Designing an antibody Fv against the lipoprotein OsmE

The target was OsmE, an osmotically inducible lipoprotein from Stutzerimonas nitrititolerans. Its binding site combined short strands with neighbouring loops and helical turns.

Target sequence: MLKHAFIAIGLVTAVSGCASNSQNPLDRVTYRGEPLVKDVKHGMSQERVLALGGEPSSVTPRTARPGLCQEYVLYHDGHETPYYVTFDSSGHVDGKGFLTCAQMEENQR

Starting Fv: VH: EVQLQQSGAELVKAGASVKLSCPASGLTIGTPSMHWVKQRPEQGLEWIGRILPLISLIKFDPKFQGKATITADTSSNTAYLQLSSLTSEDTAVYYCARRERGVLLYWGQGTTLTVSS VL: DIQMTQSSSSFSVSLGDRVTITCKATEDIKEYLAWYQQKPGSAPRLLISGASLLQTGVPSRFSGSGSGKDYTLSITSLQTEDVATYYCQQYRTLPFTFGGGTKLEIK

In silico complex, binder last:
């Protein structure tokens, strides 16, 4: 059960085909204790991200710009939510969020 | 349909090497990791290692460092496991598996390796 | 490395029974836990991911639960086709590790 009731805002932003690649704002509350969400910062090395979040579900080359995208599946109370971490061409974090790598790439085109 | 069609049974002499193949169909092996799992009779399942074929990033369980080599050929859509300096401890069934959404979802049928003295 | 322990190596069971198989990790694996079924001569088959998420095509009599270090697989109303060996596996960190397996046998 979500401990903090920011429900109204999240439900509005999570609905509709016109926002299909947008993040559910409630996910930041739900997953606030996850190391990938809490501790991964811009500029962090890929090695450090692996230590914090463990083995990603997939790793894909980025298409909108050089680098890699690591995709994770986060779990809470029998639900799963995608989470990406992107790396620039030098292997340092330059993005993260509650989307698949495919959704993130679509947003950057 | 997705299939991992592993090669047939192998009988190989102790001290030799063997290379097991895992050609895939219905999926491209470039992006998802490909894994190898050993199963000896009555011993359960042991994870050997995996490769991320697109970036050639390989990881092994420490028990298999120096024993196992994992490669992939994206042009033939095939993952490989090579085992060196074979001993009776290497007699087992070897599975390849493809990770999907975080889990080992697609499994090959296994290749039985028998190491003879 | 995270070790996975299944406390029972085998159960003798009857058709229609409710069966519960337990799995314990040496560290918190944050629900990164899978359950596999393996029948003789076949590869493992994924039943459950994320501790409790039933794989497509798996009968609803299978369910999973747990968090932290402690996880369970339950089978209600056991059927003949459920006679198999069951393995848990953590996929939180490398190396991935499996439990020792729990074999179900009909009495």
């Amino acid at each position: 059960m979500l401990k903090h009731a920011f429900i109204a805002i999240g439900l509005v932003t999570a609905v509709s085909g016109c926002a299909s690649n947008s993040q559910n704002p409630l996910d930041r509350v739900t997953y606030r204790g996850e190391p990938l969400v809490k501790d991964v910062k811009h500029g962090m090395s890929q090695e450090r991200v692996l230590a914090l979040g463990g083995e990603p579900s997939s790793v894909t080359p980025r298409t909108a710009r050089p680098g890699l995208c690591q995709e994770y599946v986060l779990y809470h109370d029998g639900h799963e939510t995608p989470y990406y971490v992107t790396f620039d061409s030098s292997g340092h974090v330059d993005g993260k969020g509650f989307l698949t790598c495919a959704q993130m790439e679509e947003n950057q085109r | 349909e997705v299939q991992l069609q592993q090669s047939g049974a192998e009988l190989v002499k102790a001290g030799a090497s063997v290379k097991l193949s895992c050609p895939a169909s219905g999926l491209t092996i470039g992006t998802p990791s490909m894994h190898w799992v050993k199963q000896r009779p009555e011993q359960g399942l042991e994870w050997i290692g995996r490769i991320l074929p697109l970036i050639s990033l390989i990881k092994f369980d420490p028990k298999f460092q120096g024993k196992a080599t994992i490669t992939a050929d994206t042009s033939s859509n095939t993952a490989y496991l090579q085992l060196s300096s074979l001993t009776s401890e290497d007699t087992a069934v070897y599975y390849c598996a493809r990770r999907e959404r975080g889990v080992l979802l697609y499994w090959g049928q296994g290749t039985t390796l028998t190491v003879s003295s | 490395d995270i070790q996975m322990t299944q406390s029972s190596s085998s159960f003798s069971v009857s058709l229609g029974d409710r069966v519960t198989i337990t799995c314990k990790a040496t560290e918190d694996i944050k629900e990164y836990l899978a359950w596999y079924q393996q029948k003789p001569g076949s590869a493992p088959r994924l039943l459950i991911s994320g501790a409790s998420l039933l794989q497509t095509g798996v009968p609803s009599r299978f369910s999973g639960s747990g968090s932290g270090k402690d996880y369970t697989l339950s089978i209600t109303s056991l059927q003949t086709e459920d006679v198999a060996t069951y393995y848990c596996q953590q996929y939180r960190t490398l190396p991935f590790t499996f439990g020792g397996g729990t074999k179900l046998e009909i009495k």

Numbering runs sequentially along each chain rather than following an antibody scheme. Binder residues are labelled heavy or light, and all others belong to the target. Every structure and change in binding described here came from computation, with nothing measured at the bench.

In the starting model, the heavy chain lay along the stretch from Glu55 to Pro61, with heavy Arg50 and heavy Arg99 forming salt bridges to Glu55. The light chain gathered around Tyr75. Each variant was built on, and compared with, the best design so far, called the baseline.

Heavy L57V with light E31D was predicted to be beneficial. Heavy Val57 in CDR-H2 grazed Leu50, where the leucine had made no stable contact. Light Asp31 in CDR-L1 stayed at the fringe of Tyr75 and Asp77 but no longer reached Gly78. Such faint contacts explain little, and the gain may have owed more to a new salt bridge between light Arg92 and Glu34. Both mutations entered the baseline.

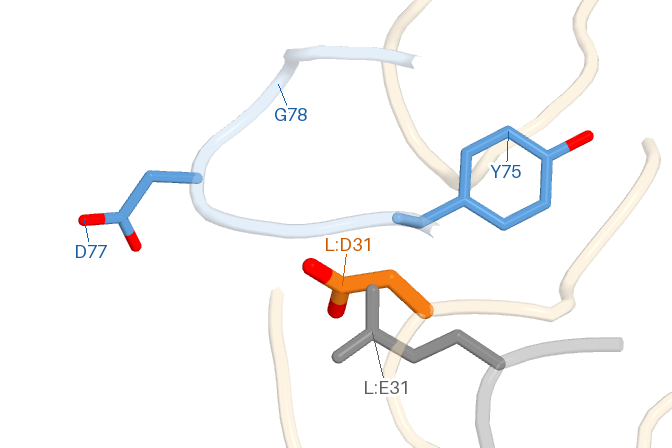
Light E31D near Tyr75, Asp77 and Gly78, with the old side chain in gray, the new one in orange and target residues in blue. Each close-up shows one of several predicted models, with close polar atoms joined by dashes; the description keeps to bonds found in a majority of the models.

Light G50F with light L53W made predicted binding much weaker. In CDR-L2, light Gly50 had sat just beside Tyr75, while light Leu53 packed against Tyr75, Gly78 and Glu80. The variant could not be placed reliably on the target. Two large aromatic rings may have overcrowded this patch, and the baseline was kept.

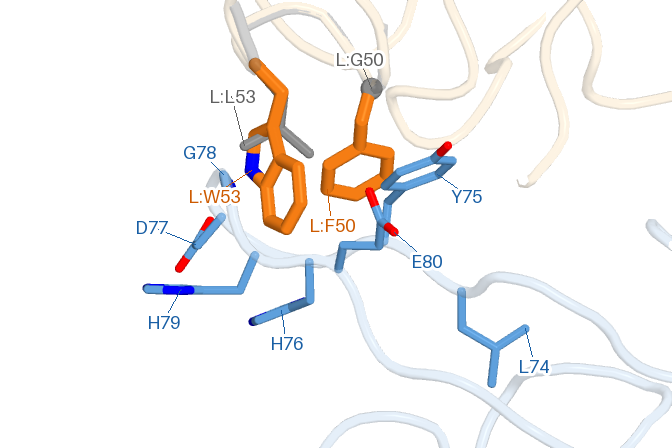
Light L53W and G50F, overlaid on the baseline pose beside Tyr75, Gly78 and Glu80.

Heavy G102D with light G50K was predicted to be strongly deleterious and was dropped. The backbone of heavy Gly102 in CDR-H3 had hydrogen-bonded to Ser57, and light Gly50 bordered Tyr75. No dependable binding mode emerged. Either glycine may have provided clearance or backbone freedom that a charged side chain took away.

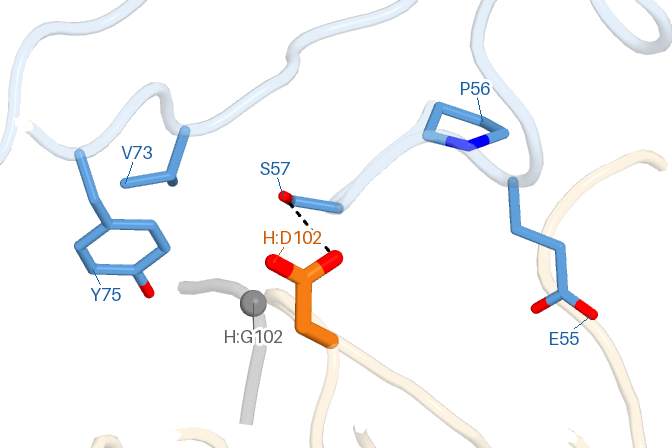
Heavy G102D with Glu55, Pro56, Ser57, Val73 and Tyr75.

Combining heavy E100D and light Y32A was predicted to diminish binding sharply. Heavy Glu100 had only skimmed Ser57, whereas light Tyr32 had packed against Tyr75 and hydrogen-bonded to the Val73 backbone. The model again found no convincing placement. Loss of the tyrosine's bulk seemed the likelier cause, though the pairing could not establish it, and neither mutation was kept.

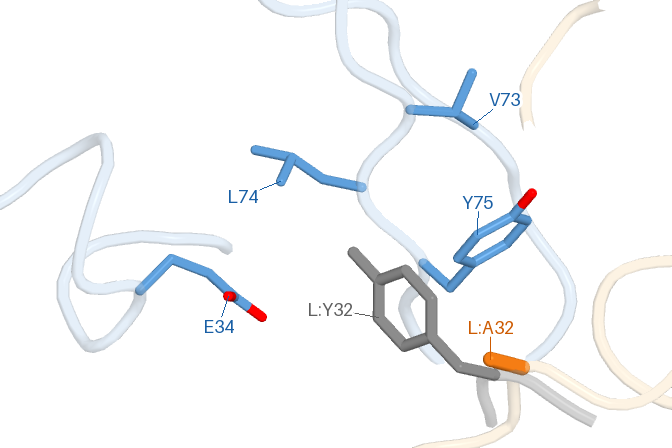
Light Y32A beside Glu34, Val73, Leu74 and Tyr75.

With heavy E100I and light D31N, predicted binding was weaker. Heavy Ile100 lost the glutamate's marginal contact with Ser57, and light Asn31 still brushed Tyr75 but no longer Asp77. These peripheral changes did not account for the decline. The baseline retained both acidic residues.

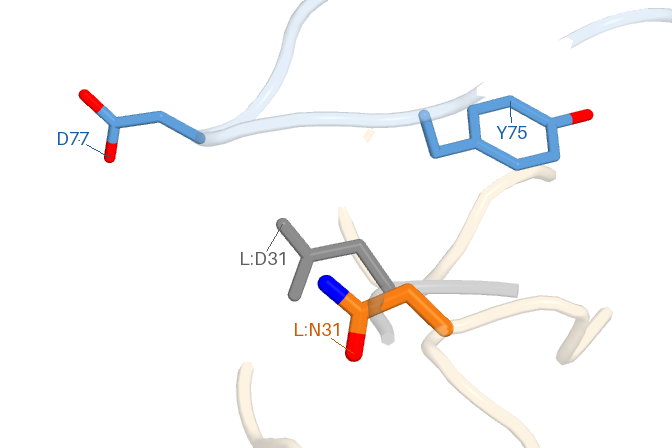
Light D31N next to Tyr75 and Asp77.

Heavy V57L, a return to the starting residue, together with heavy I58T was predicted to be deleterious. Heavy Leu57 grazed Leu50 much as the valine had, and heavy position 58 made no lasting contact as either isoleucine or threonine. An effect on the shape of CDR-H2 was possible, but the contacts offered no explanation. The baseline stood.

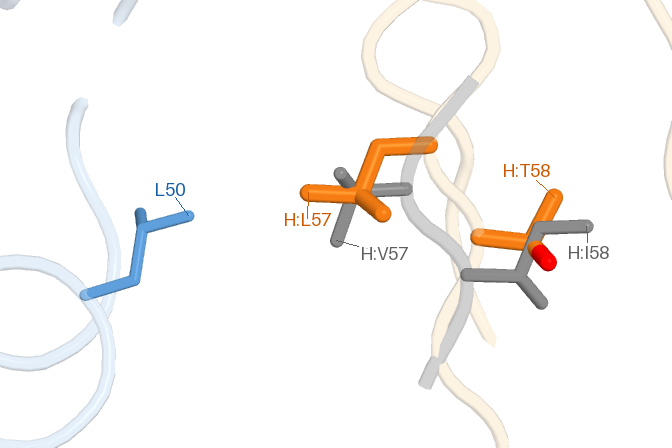
Heavy V57L and I58T in the vicinity of Leu50.

Light Y32V with light L94T was predicted to diminish binding, so it was not adopted. Light Val32 still packed against Tyr75 but could not make the hydrogen bond to Val73. Light Thr94 in CDR-L3 rested against Glu55 as the leucine had. Although light Arg92 gained hydrogen bonds to the target backbone, heavy Thr31 and heavy Leu54 lost interactions with Val59, suggesting that the cost reached across to the heavy chain.

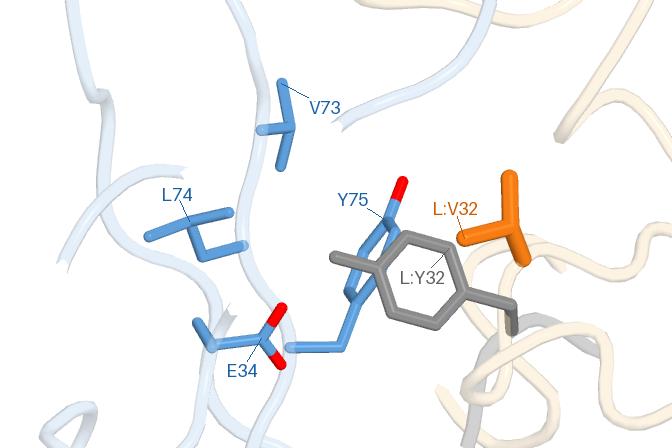
Light Y32V with Glu34, Val73, Leu74 and Tyr75.

Predicted binding was far weaker for heavy L52G with light L94D. Heavy Leu52 in CDR-H2 had packed against Val59, whereas glycine merely brushed Glu55. Light Asp94 replaced a nonpolar contact with a negative charge close to that same glutamate. Heavy Thr31 also lost its hold on Val59 and Thr60. Lost hydrophobic packing and charge repulsion were both plausible causes, and the variant was discarded.

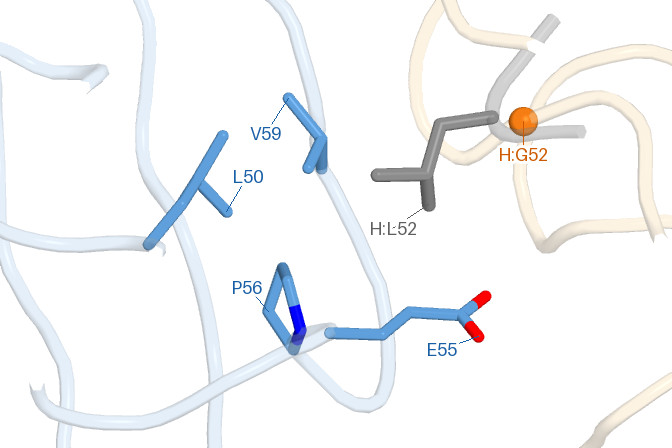
Heavy L52G among Leu50, Glu55, Pro56 and Val59.

Heavy T31R with light Y32A was predicted to be highly deleterious. Heavy Arg31 in CDR-H1 kept the packing on Thr60 and formed a salt bridge with Glu71, but gave up the threonine's backbone hydrogen bond and packing with Val59. Light Ala32 lost the tyrosine's contacts altogether, and the Fv shifted on the target. The new ion pair apparently could not offset losses on both chains, so the baseline was unchanged.

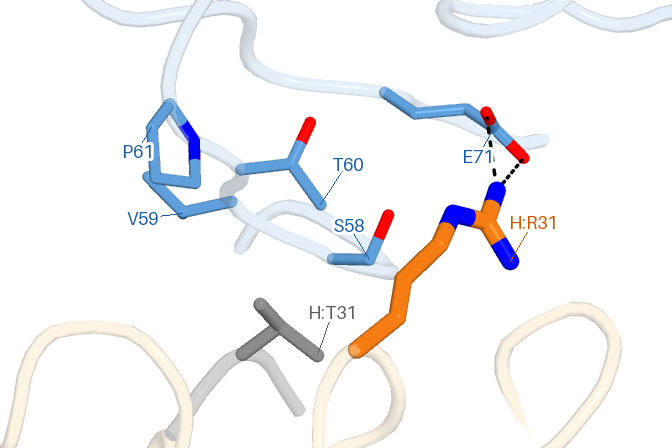
Heavy T31R with Val59, Thr60, Pro61 and Glu71.

The pairing of heavy S33V and light R92N was predicted to diminish binding greatly and was set aside. Heavy Ser33 had lain at the edge of Glu55 and Ser57, while valine packed against Ser58. Light Asn92 lost the arginine's salt bridge with Glu34. CDR-H2 gained some packing, but heavy Thr31 again let go of Val59 and Thr60, perhaps because the branched valine displaced CDR-H1.

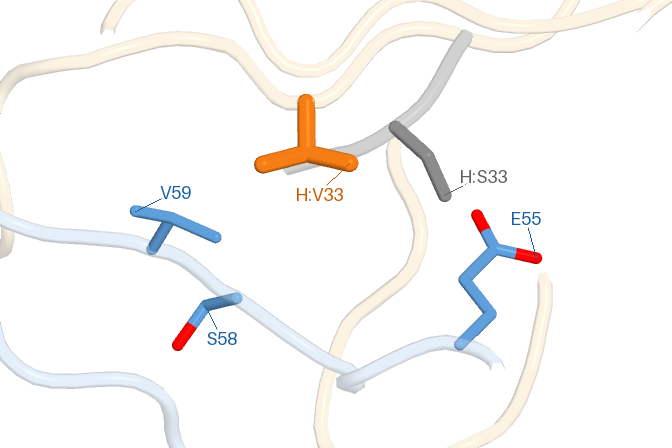
Heavy S33V beside Glu55, Ser58 and Val59.

Heavy R101H with heavy V103W left predicted binding far weaker. In the baseline CDR-H3, the backbone of heavy Arg101 hydrogen-bonded to Ser57, and heavy Val103 just reached Tyr75. The variant had no trustworthy docked structure. Tryptophan may have been too bulky, or histidine a poor substitute for a long cation near this acidic surface. Neither went forward.

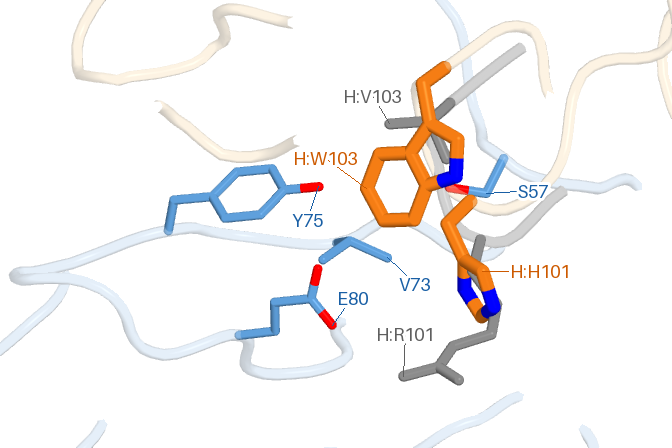
Heavy R101H and V103W with Ser57, Val73, Tyr75 and Glu80.

Heavy R99N with light K30W was predicted to boost binding. Heavy Asn99 in CDR-H3 gave up the arginine's salt bridge and other contacts with Glu55, instead hydrogen-bonding to the backbone of Pro56 and Ser57. Heavy Ser33 gained a hydrogen bond to Glu55. Light Trp30 in CDR-L1 packed against Gly33 and Glu34, where lysine had only grazed Tyr75. A compact amide suits exposed backbone and an indole offers a broad packing face, so either could have helped. This variant became the baseline.

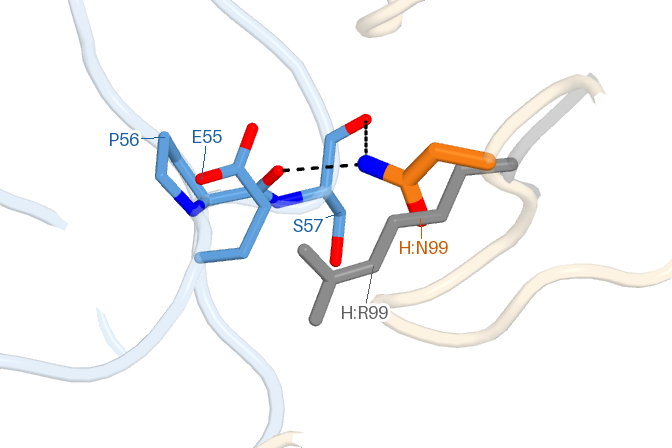
Heavy R99N alongside Glu55, Pro56 and Ser57.

For heavy R50F with heavy L52A, the predicted effect was severely deleterious. Heavy Arg50 had formed a salt bridge with Glu55, and heavy Leu52 had packed against Leu50 and Val59. Neither replacement held a contact, and heavy Thr31 came away from Val59 and Thr60. A new hydrogen bond from heavy His35 to Glu55 seemed poor compensation for the missing charge and hydrophobic bulk. The baseline remained.

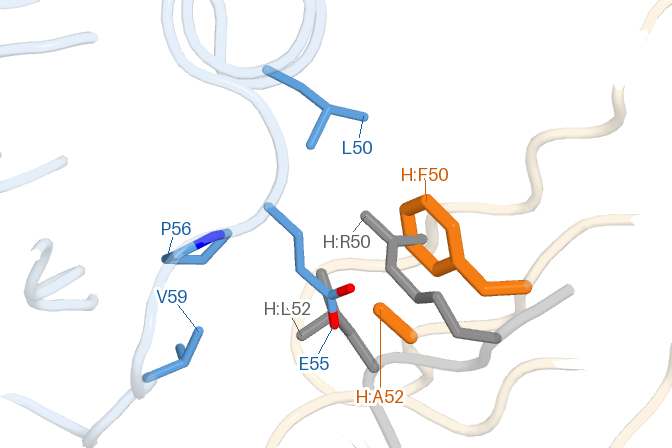
Heavy L52A and R50F with Leu50, Glu55, Pro56 and Val59.

Light G50S with light R92K gave weaker predicted binding and was not retained. Light Ser50 packed against Tyr75 more closely than glycine had, but light Tyr91 lost its hydrogen bond to that residue and light Tyr32 traded Val73 for Glu34. Light Lys92 drifted toward Gly53 and Gly54, abandoning the arginine's contacts with Glu34 and Pro35. Even a small side chain at light position 50 may have disturbed the fit around Tyr75.

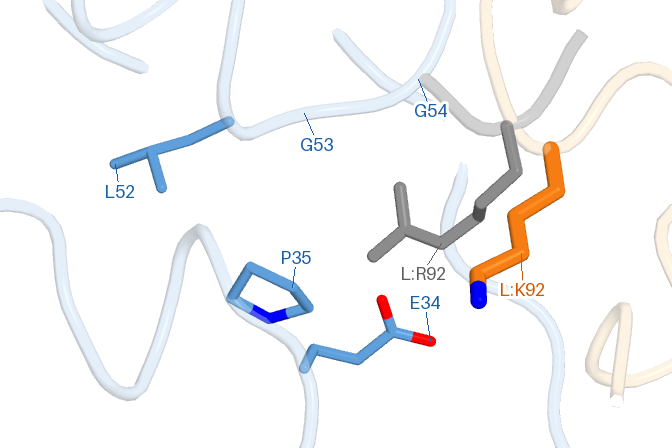
Light R92K with Glu34, Pro35, Gly53 and Gly54.

Predicted binding grew stronger with heavy P32N and heavy R101K. Heavy Pro32 in CDR-H1 had only skirted Ser57 and Ser58, whereas asparagine hydrogen-bonded to the Ser57 backbone. Heavy Lys101 preserved the arginine's packing on Val73 and salt bridge with Glu80. The added hydrogen bond was the most visible reason for the gain, though it was not tested separately. Both mutations joined the baseline.

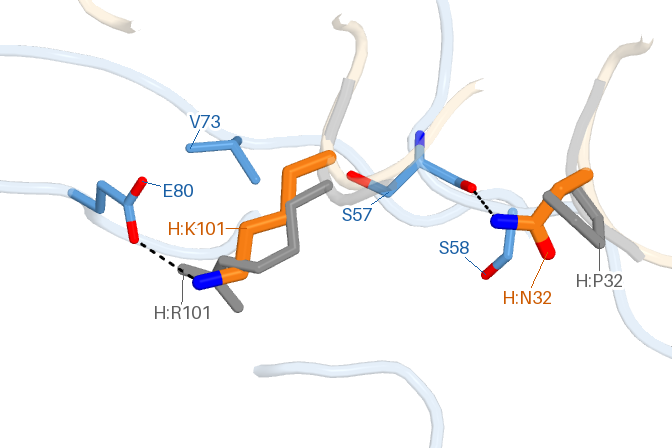
Heavy R101K and P32N with Ser57, Ser58, Val73 and Glu80.

Light Y91R with light L94I was predicted to be neutral. Light Arg91 in CDR-L3 lost the tyrosine's hydrogen bond and packing with Tyr75 and lay loosely near Glu55, which light Ile94 grazed just as leucine had. New hydrogen bonds from heavy Lys101 to Tyr75 and from light Asp31 to the Asp77 backbone may have balanced the loss. The baseline was left as it was.

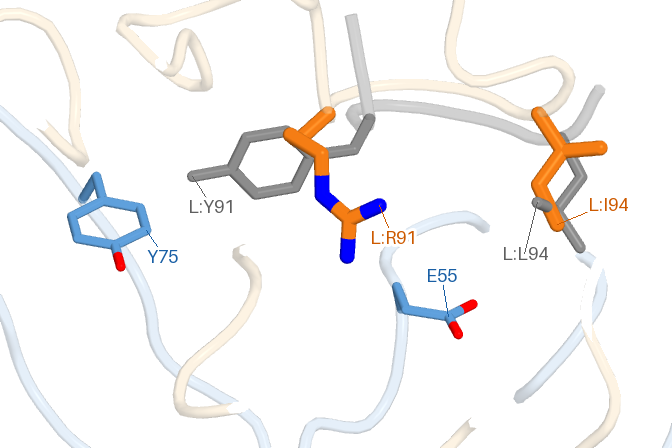
Light Y91R and L94I near Glu55 and Tyr75.

Light Y32L with light R92A left predicted binding essentially unchanged, and the baseline was kept. Light Leu32 maintained packing against Tyr75 without the hydrogen bond to Val73. Light Ala92 exchanged the Glu34 salt bridge for a backbone hydrogen bond with Gly54. Both lost interactions were therefore replaceable in this setting. Given the earlier alanine and valine variants, bulk against Tyr75 may have mattered more at light position 32 than the hydroxyl did.

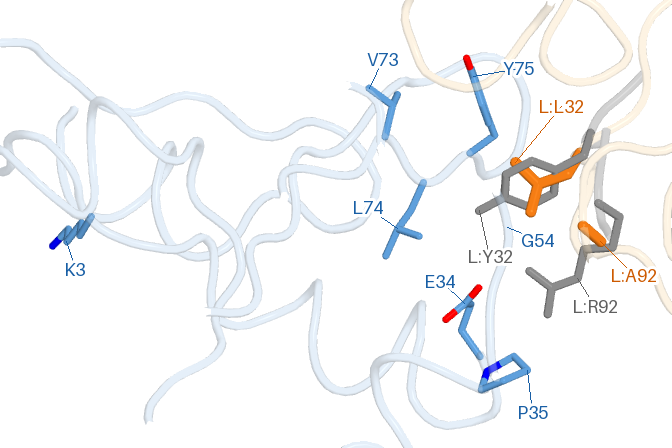
Light Y32L and R92A with Glu34, Gly54, Val73 and Tyr75.

Heavy S33K with heavy N99D was predicted to diminish binding substantially. Heavy Lys33 hydrogen-bonded to the Pro56 backbone rather than to Glu55, while heavy Asp99 lost the asparagine's bonds to Pro56 and Ser57. The Fv moved, and heavy Asn32 separated from Ser57. Aspartate cannot donate hydrogen bonds as an amide does and may have been repelled by Glu55, while lysine may have been too long. The variant was rejected.

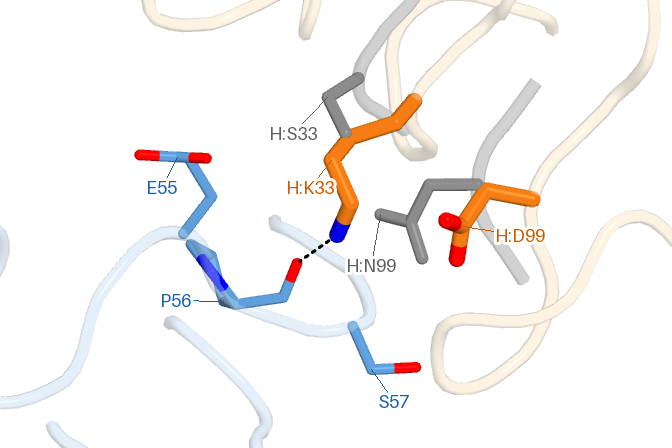
Heavy S33K and N99D beside Glu55, Pro56 and Ser57.

The best design overall carried heavy P32N, L57V, R99N and R101K with light K30W and E31D. Its interface was modelled with confidence, and its predicted binding was far stronger than that of the starting Fv.

Final Fv: VH: EVQLQQSGAELVKAGASVKLSCPASGLTIGTNSMHWVKQRPEQGLEWIGRILPLISVIKFDPKFQGKATITADTSSNTAYLQLSSLTSEDTAVYYCARNEKGVLLYWGQGTTLTVSS VL: DIQMTQSSSSFSVSLGDRVTITCKATEDIWDYLAWYQQKPGSAPRLLISGASLLQTGVPSRFSGSGSGKDYTLSITSLQTEDVATYYCQQYRTLPFTFGGGTKLEIK

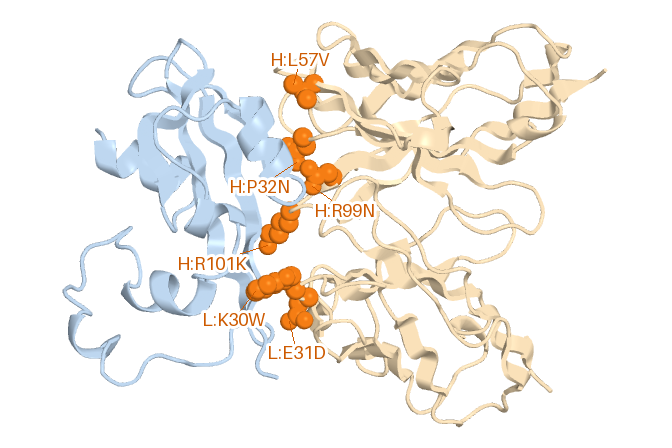
The final complex, with the target in pale blue, the binder in pale orange and side chains that differ from the start as orange spheres.

Because mutations came in pairs, preferences at single positions remain inferences. The predictions favored a heavy chain that followed the target from Glu55 to Pro61. Heavy Arg50 supplied a positive charge for Glu55, supported by the small, polar heavy Ser33. Neutral amides at heavy positions 32 and 99 bonded to the backbone around Pro56 and Ser57. Heavy Thr31 held Val59 and Thr60, with heavy Leu52, Leu54 and Ile55 adding hydrophobic packing, and a long cation at heavy position 101 reached Glu80.

On the light chain, the predictions favored tyrosine or leucine at position 32 and leucine at position 53 against Tyr75, with tryptophan at position 30 over Gly33. Light Tyr91 and Arg92 could be replaced when other contacts formed. They disfavored side chains at light Gly50, added bulk or charge at heavy positions 102 and 103, new acidic residues near Glu55, larger residues at heavy position 33, and trimming heavy Leu52 or light Tyr32 to a small residue.